Side-chain changes in a minibinder against an FeS cluster biogenesis protein

The starting design was a 94-residue minibinder, and its target was an FeS cluster biogenesis domain-containing protein from Bacillaceae. Nothing here was measured; every structure and every outcome is a computed prediction.

Target sequence: MKIEIRDAALEELSKIQFSNSEGIRILAEFVGTCSIATDIQLQIEEKQSDDEVITESGVNFFVPEKSLESLPSIIFLDFKPGFGYKISSAEETFGYNFKLKPRNVK

Starting binder sequence: SRPMIRALGRIMIRELMEEEMGFKGEVIAEDENDTKEGLNLFLILQNKEGNLAQMALHLDKENRLDVRAKRDEDEPPRYFSYSREEVEELLRQN

In silico complex, binder last:
Amino acid sequence: MKIEIRDAALEELSKIQFSNSEGIRILAEFVGTCSIATDIQLQIEEKQSDDEVITESGVNFFVPEKSLESLPSIIFLDFKPGFGYKISSAEETFGYNFKLKPRNVK
Amino acid sequence: SRPMIRALGRIMIRELMEEEMGFKGEVIAEDENDTKEGLNLFLILQNKEGNLAQMALHLDKENRLDVRAKRDEDEPPRYFSYSREEVEELLRQN
């Protein structure tokens, strides 16, 4: 899988102070019978032992196998001020207004 | 068709987002894609308080409609399905 980060998104991601083992978990699940039923969440988390890591532009992404099965081989990550993150592929937009859920502070 | 899914988008904003889910806002972003299975329409709405909601519509080649609606980023999405006959009725009434 490849994640192409647009400049606006990279700028926003650069504002985040990740610890050495932190990255962005991409949770994707096909929950229906049509293409709009791919539910995507972005969560700041620590790497887990079974994670495959995708590193792009110095940002780690953790994409579980279930998410890989629900996403195309190439996705684009963009950011629109006031609207949040946009996730798309060459063939479709998965949505707007994706927010990075903050790490659990406990 | 593209005019059909756009009309359905306006109807679903009134019938689902406003009436069923209690979110009154205006469309601030939209995107429309062709897919192998039909047409998708994505809508982002913003209310007076600045809160965002999203709606995605899928109109397949047999004119069946699926809708994914999320009133708040922290709420789970809700899913609605409409048969071809129900889609025709929605269009006829509006």

The binder faced the target with five strands. On the first, Ala29 and Asp31 lay against target Phe83 and Tyr96, respectively. On the second, Phe42 covered target Ile36, Thr93 and Gly95. Binder Ala56, His58, Asp66 and Arg68, from the third and fourth strands, gathered around the target loop bearing Cys34 and Ile36, and the arginine also formed a salt bridge with target Asp39. On the fifth strand, Tyr79 touched target Val31 and Ala37.

Every mutation was made in the binder, and each mutant was compared with the parent sequence, meaning the best design up to that point.

1. The binder carrying Ala56 to Gln was predicted to underperform the parent sequence in binding the target. The alanine, on the third strand, had rested against target Ile36, whereas the mutant could not be placed reliably on the target. A longer, polar side chain may have fitted poorly beside that hydrophobic residue. Alanine stayed.

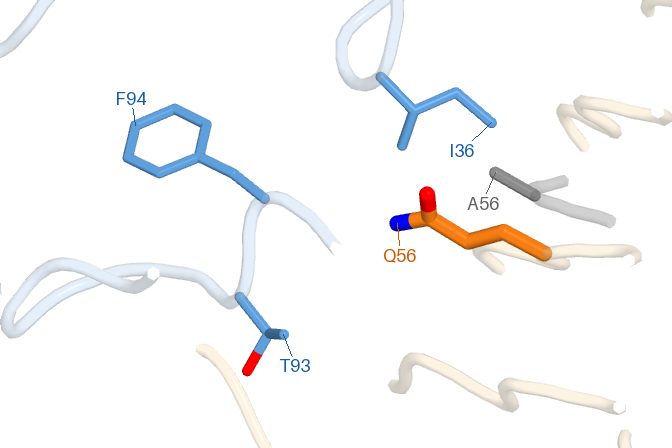
Ala56 to Gln near target Ile36, Thr93 and Phe94, with the old side chain in gray, the new one in orange and target residues in blue. In every panel, a dashed line is a polar contact in that particular model; only those that persist from model to model count as bonds in the text.

2. When Ile44 to Leu was introduced, what followed was much tighter predicted binding. On the second strand, isoleucine had only grazed target Asn97, but leucine nestled against target Phe83 and Tyr96. Nearby, binder Ala29 shifted from target Phe83 to Tyr96, and binder Asp31 gained a salt bridge with target Lys86. Leucine branches farther from the backbone, which probably helped it reach both rings. This mutant became the parent sequence.

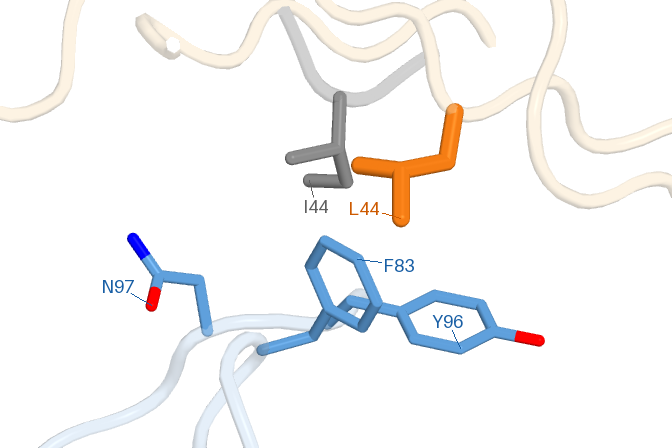
Ile44 to Leu, with target Phe83, Tyr96 and Asn97.

3. The computed binding verdict on Asp31 to Tyr was a large worsening. The aspartate had paired with target Lys86 and hydrogen-bonded to target Thr93 and Tyr96. With tyrosine, no dependable bound arrangement emerged. A bulky, neutral ring presumably could not replace a compact carboxylate in that network, and the mutation was dropped.

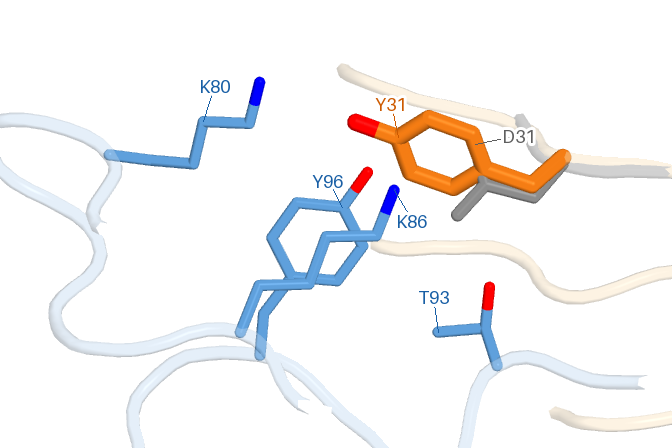
Asp31 to Tyr, overlaid on the parent's pose, with target Lys80, Lys86, Thr93 and Tyr96.

4. The mutant with Thr35 to Asn and Asn40 to His, set against the parent sequence, was a weaker predicted binder. Position 35 touched target Glu91 either way. Binder Asn40 had hydrogen-bonded to the backbone of that glutamate, whereas histidine leaned on target Glu92. The lost bond may have outweighed the contacts gained elsewhere, though the two mutations were not separated. Neither was kept.

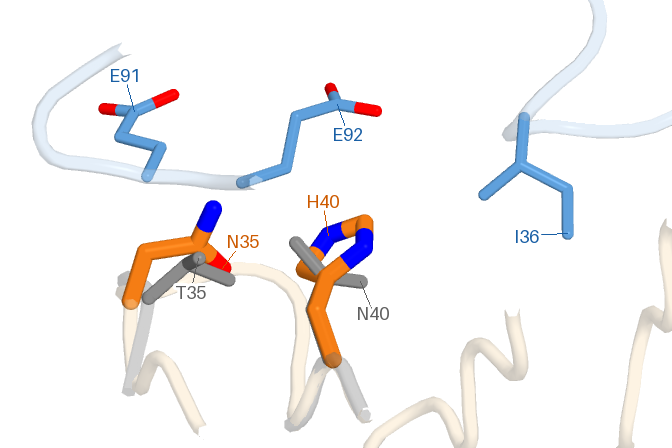
Asn40 to His and Thr35 to Asn, with target Ile36, Glu91 and Glu92.

5. What His58 to Phe did, basically, was leave predicted binding about as it was. Both rings lay against target Ser35 and Ile36 from the third strand, suggesting that the histidine's nitrogens contributed little there. The parent sequence was unchanged.

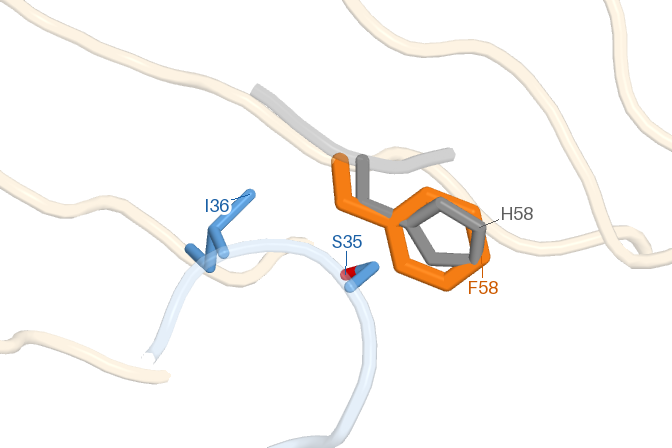
His58 to Phe, beside target Ser35 and Ile36.

6. With Phe42 to Tyr, Leu44 to Ile and Tyr79 to Glu applied, binding was expected to be greatly reduced. Binder Phe42 had covered target Thr93, Gly95 and Tyr96, binder Leu44 had met target Phe83 and Tyr96, and binder Tyr79 had touched target Val31 and Ala37. The mutant had no trustworthy placement and was discarded. Giving up the leucine probably hurt, and the added hydroxyl or charge may also have disturbed packing.

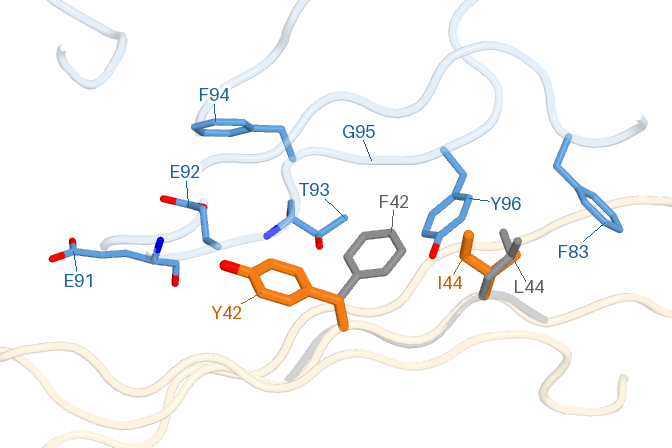
Phe42 to Tyr and Leu44 to Ile, overlaid on the parent's pose, with target Phe83 and Glu91 through Tyr96.

7. Carrying Phe42 to Asn, the binder fell far short of the parent sequence in predicted binding. The ring had spread over target Thr93, Gly95 and Tyr96, and without it the binder's position became uncertain. Glycine leaves a strand's backbone exposed, and a broad ring likely covered that patch better than a small amide could. Phenylalanine remained.

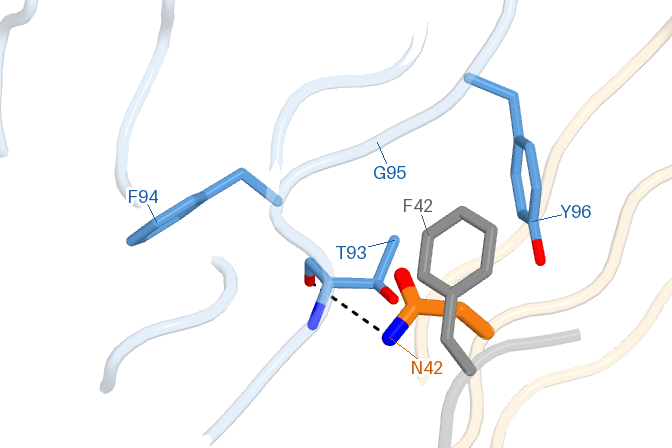
Phe42 to Asn, with target Thr93, Phe94, Gly95 and Tyr96.

8. Introducing Glu32 to Tyr and Asn33 to Gln gave tighter modelled binding. Position 32 made no lasting target contact in either form. Binder Asn33 had touched target Glu91 and hydrogen-bonded to the backbone of target Ala90; the longer glutamine lay along target Glu91 and Glu92 and bonded to target Thr93. Binder Glu73 also gained contact with target Lys99. The extra reach was a plausible cause, but neither mutation was tested alone. Both entered the parent sequence.

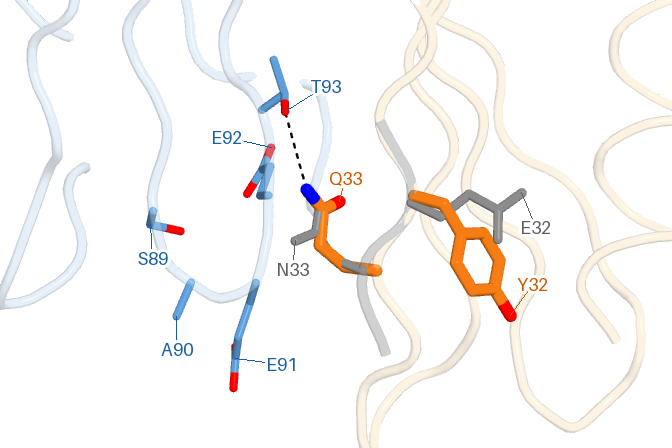
Asn33 to Gln and Glu32 to Tyr, with target Ser89 through Thr93.

9. For Lys24 to Glu, Ile28 to Ala and His58 to Phe together, the verdict was improved predicted binding. Position 24, in a loop, had no persistent target contact before or after, and position 28 touched target Phe83 with either side chain. At position 58, phenylalanine added target Ser35 to the contact with target Ile36, although this mutation alone had earlier made little difference. The contacts did not clearly explain the gain. All three were carried forward.

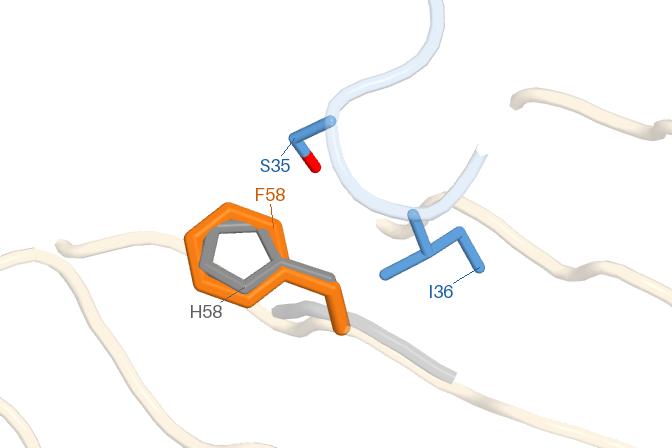
His58 to Phe, with target Ser35 and Ile36.

10. Compared with the parent sequence, the mutant with Asp31 to Gln and Arg68 to Phe was computed to be a far weaker binder. The original residues had formed salt bridges with target Lys86 and Asp39, respectively, and the mutant found no convincing fit. Removing both charge pairs was a likely cause, though the share of each was unknown. The mutant was set aside.

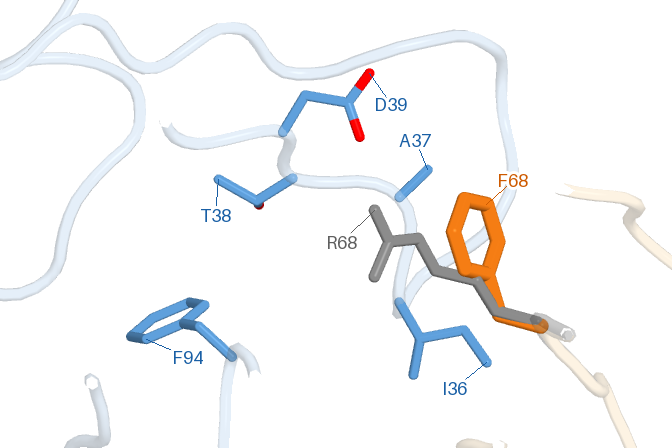
Arg68 to Phe, overlaid on the parent's pose, with target Ile36 through Asp39 and Phe94.

11. What Asp31 to Ser, Glu37 to Lys and Asp66 to Tyr did was reduce predicted binding. Serine kept the hydrogen bond to target Thr93 but lost the links to target Lys86 and Tyr96. Binder Glu37 had sat near the like charge of target Glu91, yet lysine found no stable partner. Position 66 touched target Cys34 and Ile36 either way. The thinner network at position 31 seemed the likeliest cost, though it was not isolated. None was retained.

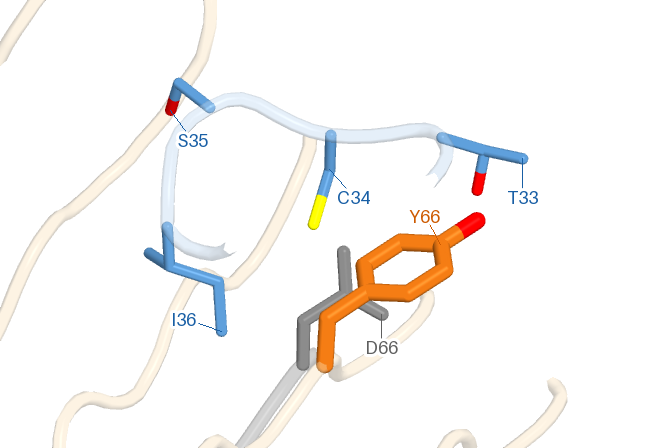
Asp66 to Tyr, with target Thr33, Cys34, Ser35 and Ile36.

12. With Phe42 to Arg and Phe58 to Met in place, modelled binding was sharply reduced. The first ring had covered target Thr93, Gly95 and Tyr96, and the second target Ser35 and Ile36. No reliable complex was obtained. Burying a charge at position 42 was probably costly, in keeping with the earlier polar replacements, but the methionine may have contributed. Both phenylalanines stayed.

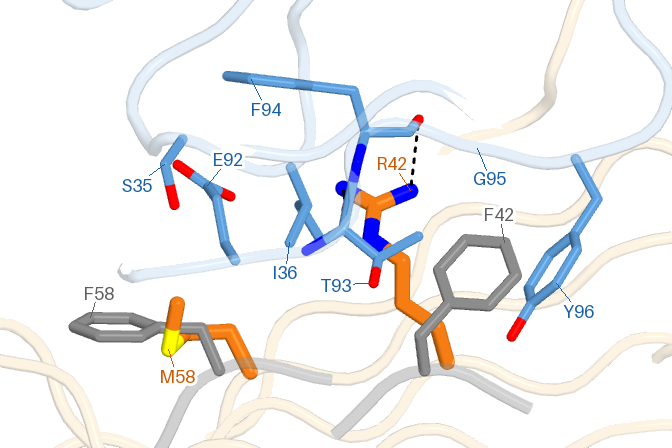
Phe42 to Arg and Phe58 to Met, with target Ser35, Ile36 and Glu92 through Tyr96.

13. The binder carrying Ala56 to Phe and Arg68 to Asn underperformed the parent sequence in computed binding. Alanine had only brushed target Ile36, while phenylalanine reached target Phe94. Asparagine kept the arginine's contact with target Ile36 but lost the salt bridge to target Asp39. Binder Gln54 also stopped packing against target Tyr96, and binder Asp66 against target Ile36. Either crowding by the ring or the short polar replacement for arginine could have been responsible. Neither was adopted.

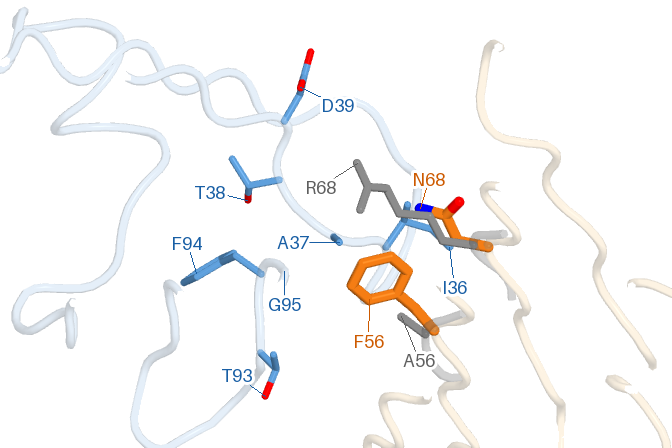
Arg68 to Asn and Ala56 to Phe, with target Ile36 through Asp39 and Thr93 through Gly95.

14. When Ala29 to Tyr and Arg68 to Val were introduced, predicted binding held roughly steady. Alanine had touched target Tyr96, and tyrosine added target Lys80 and Phe83. Valine sat against target Cys34 and Ile36, without the salt bridge to target Asp39, and binder Glu73 lost its bridge to target Lys99. New packing may have offset these losses, or the bridges may have mattered little. The parent sequence stood.

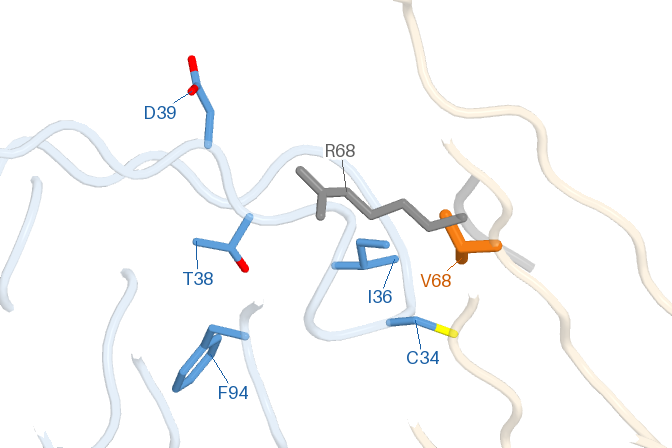
Arg68 to Val, with target Cys34, Ile36, Thr38, Asp39 and Phe94.

15. The verdict on Asn40 to Leu with Gln54 to Met was much worse predicted binding. Leucine gave up the hydrogen bond to the backbone of target Glu91 and merely skimmed target Ser35 and Ile36. Methionine stayed against target Tyr96 but lost the glutamine's bond to its backbone. The salt bridge from binder Asp31 to target Lys86 also disappeared. Replacing both amides with nonpolar groups may have let the binder slip, and the mutant was discarded.

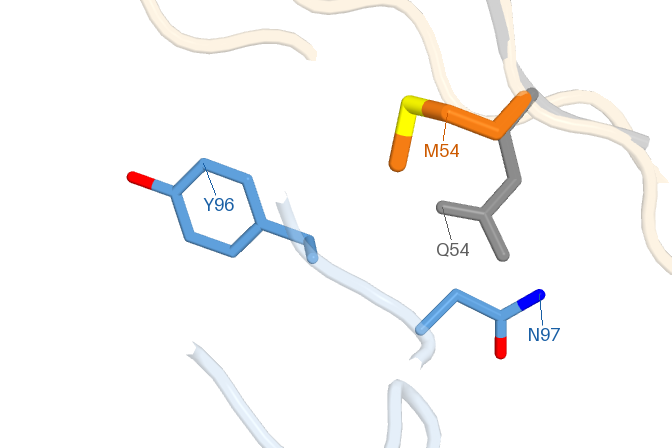
Gln54 to Met, with the parent overlaid on the mutant's pose, beside target Tyr96 and Asn97.

16. The mutant with Glu37 to Lys and Gln54 to Met, set against the parent sequence, was predicted to be a roughly equivalent binder. Lysine removed the like-charge approach to target Glu91 without making a lasting contact. Methionine exchanged the backbone bond to target Tyr96 for packing across target Gly95 and Tyr96. Unless the two effects cancelled, methionine was tolerated, which pointed to Asn40 to Leu as the main cost in the previous mutant. The parent sequence was retained.

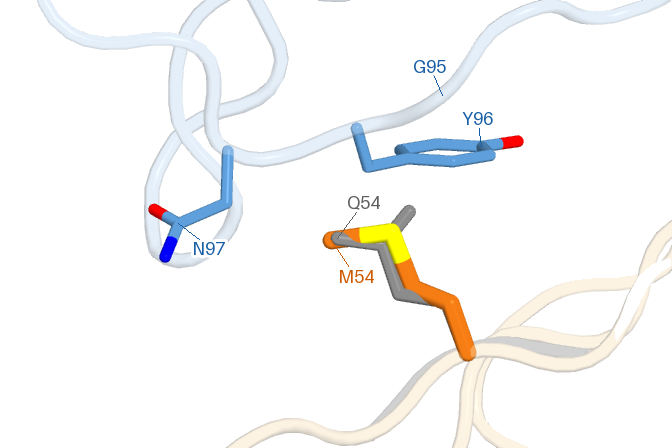
Gln54 to Met, with target Gly95, Tyr96 and Asn97.

The best design overall was mutant 9, which carried Lys24 to Glu, Ile28 to Ala, Glu32 to Tyr, Asn33 to Gln, Ile44 to Leu and His58 to Phe. It was predicted to bind far better than the starting design, and its interface was modelled with confidence.

Final binder sequence: SRPMIRALGRIMIRELMEEEMGFEGEVAAEDYQDTKEGLNLFLLLQNKEGNLAQMALFLDKENRLDVRAKRDEDEPPRYFSYSREEVEELLRQN

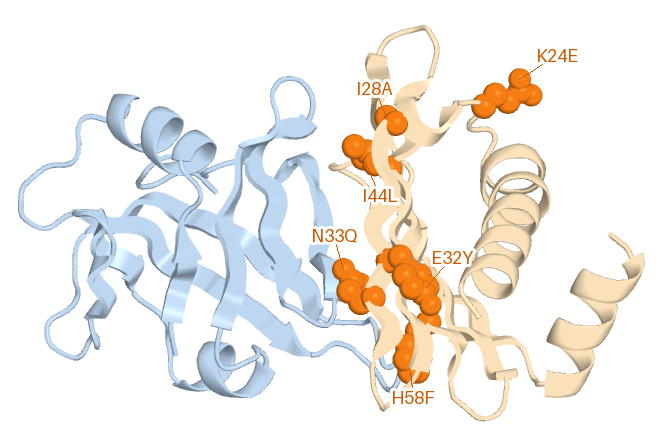
The whole final complex, with the target in pale blue, the binder in pale orange and side chains that differ from the start as orange spheres.

The predictions favored a hydrophobic center on the binder's second strand: leucine at position 44 against target Phe83 and Tyr96, and phenylalanine at 42 over target Thr93, Gly95 and Tyr96. Around it they favored specific polar partners, above all aspartate at 31 for target Lys86, Thr93 and Tyr96. Asparagine at 40, for the backbone of target Glu91, and glutamine at 33, for target Thr93, also appeared useful, though that evidence came from combined mutations.

The binder's contacts with the loop around target Ile36 allowed more variety. Position 58 accepted histidine or phenylalanine, and arginine at 68 could give way to valine when tyrosine accompanied it at 29. The predictions argued against polar or charged replacements at binder position 42, a return to isoleucine at 44, and loss of the carboxylate at 31 or the amide at 40. They also favored keeping position 56 small, since both mutants with a larger side chain there fared worse.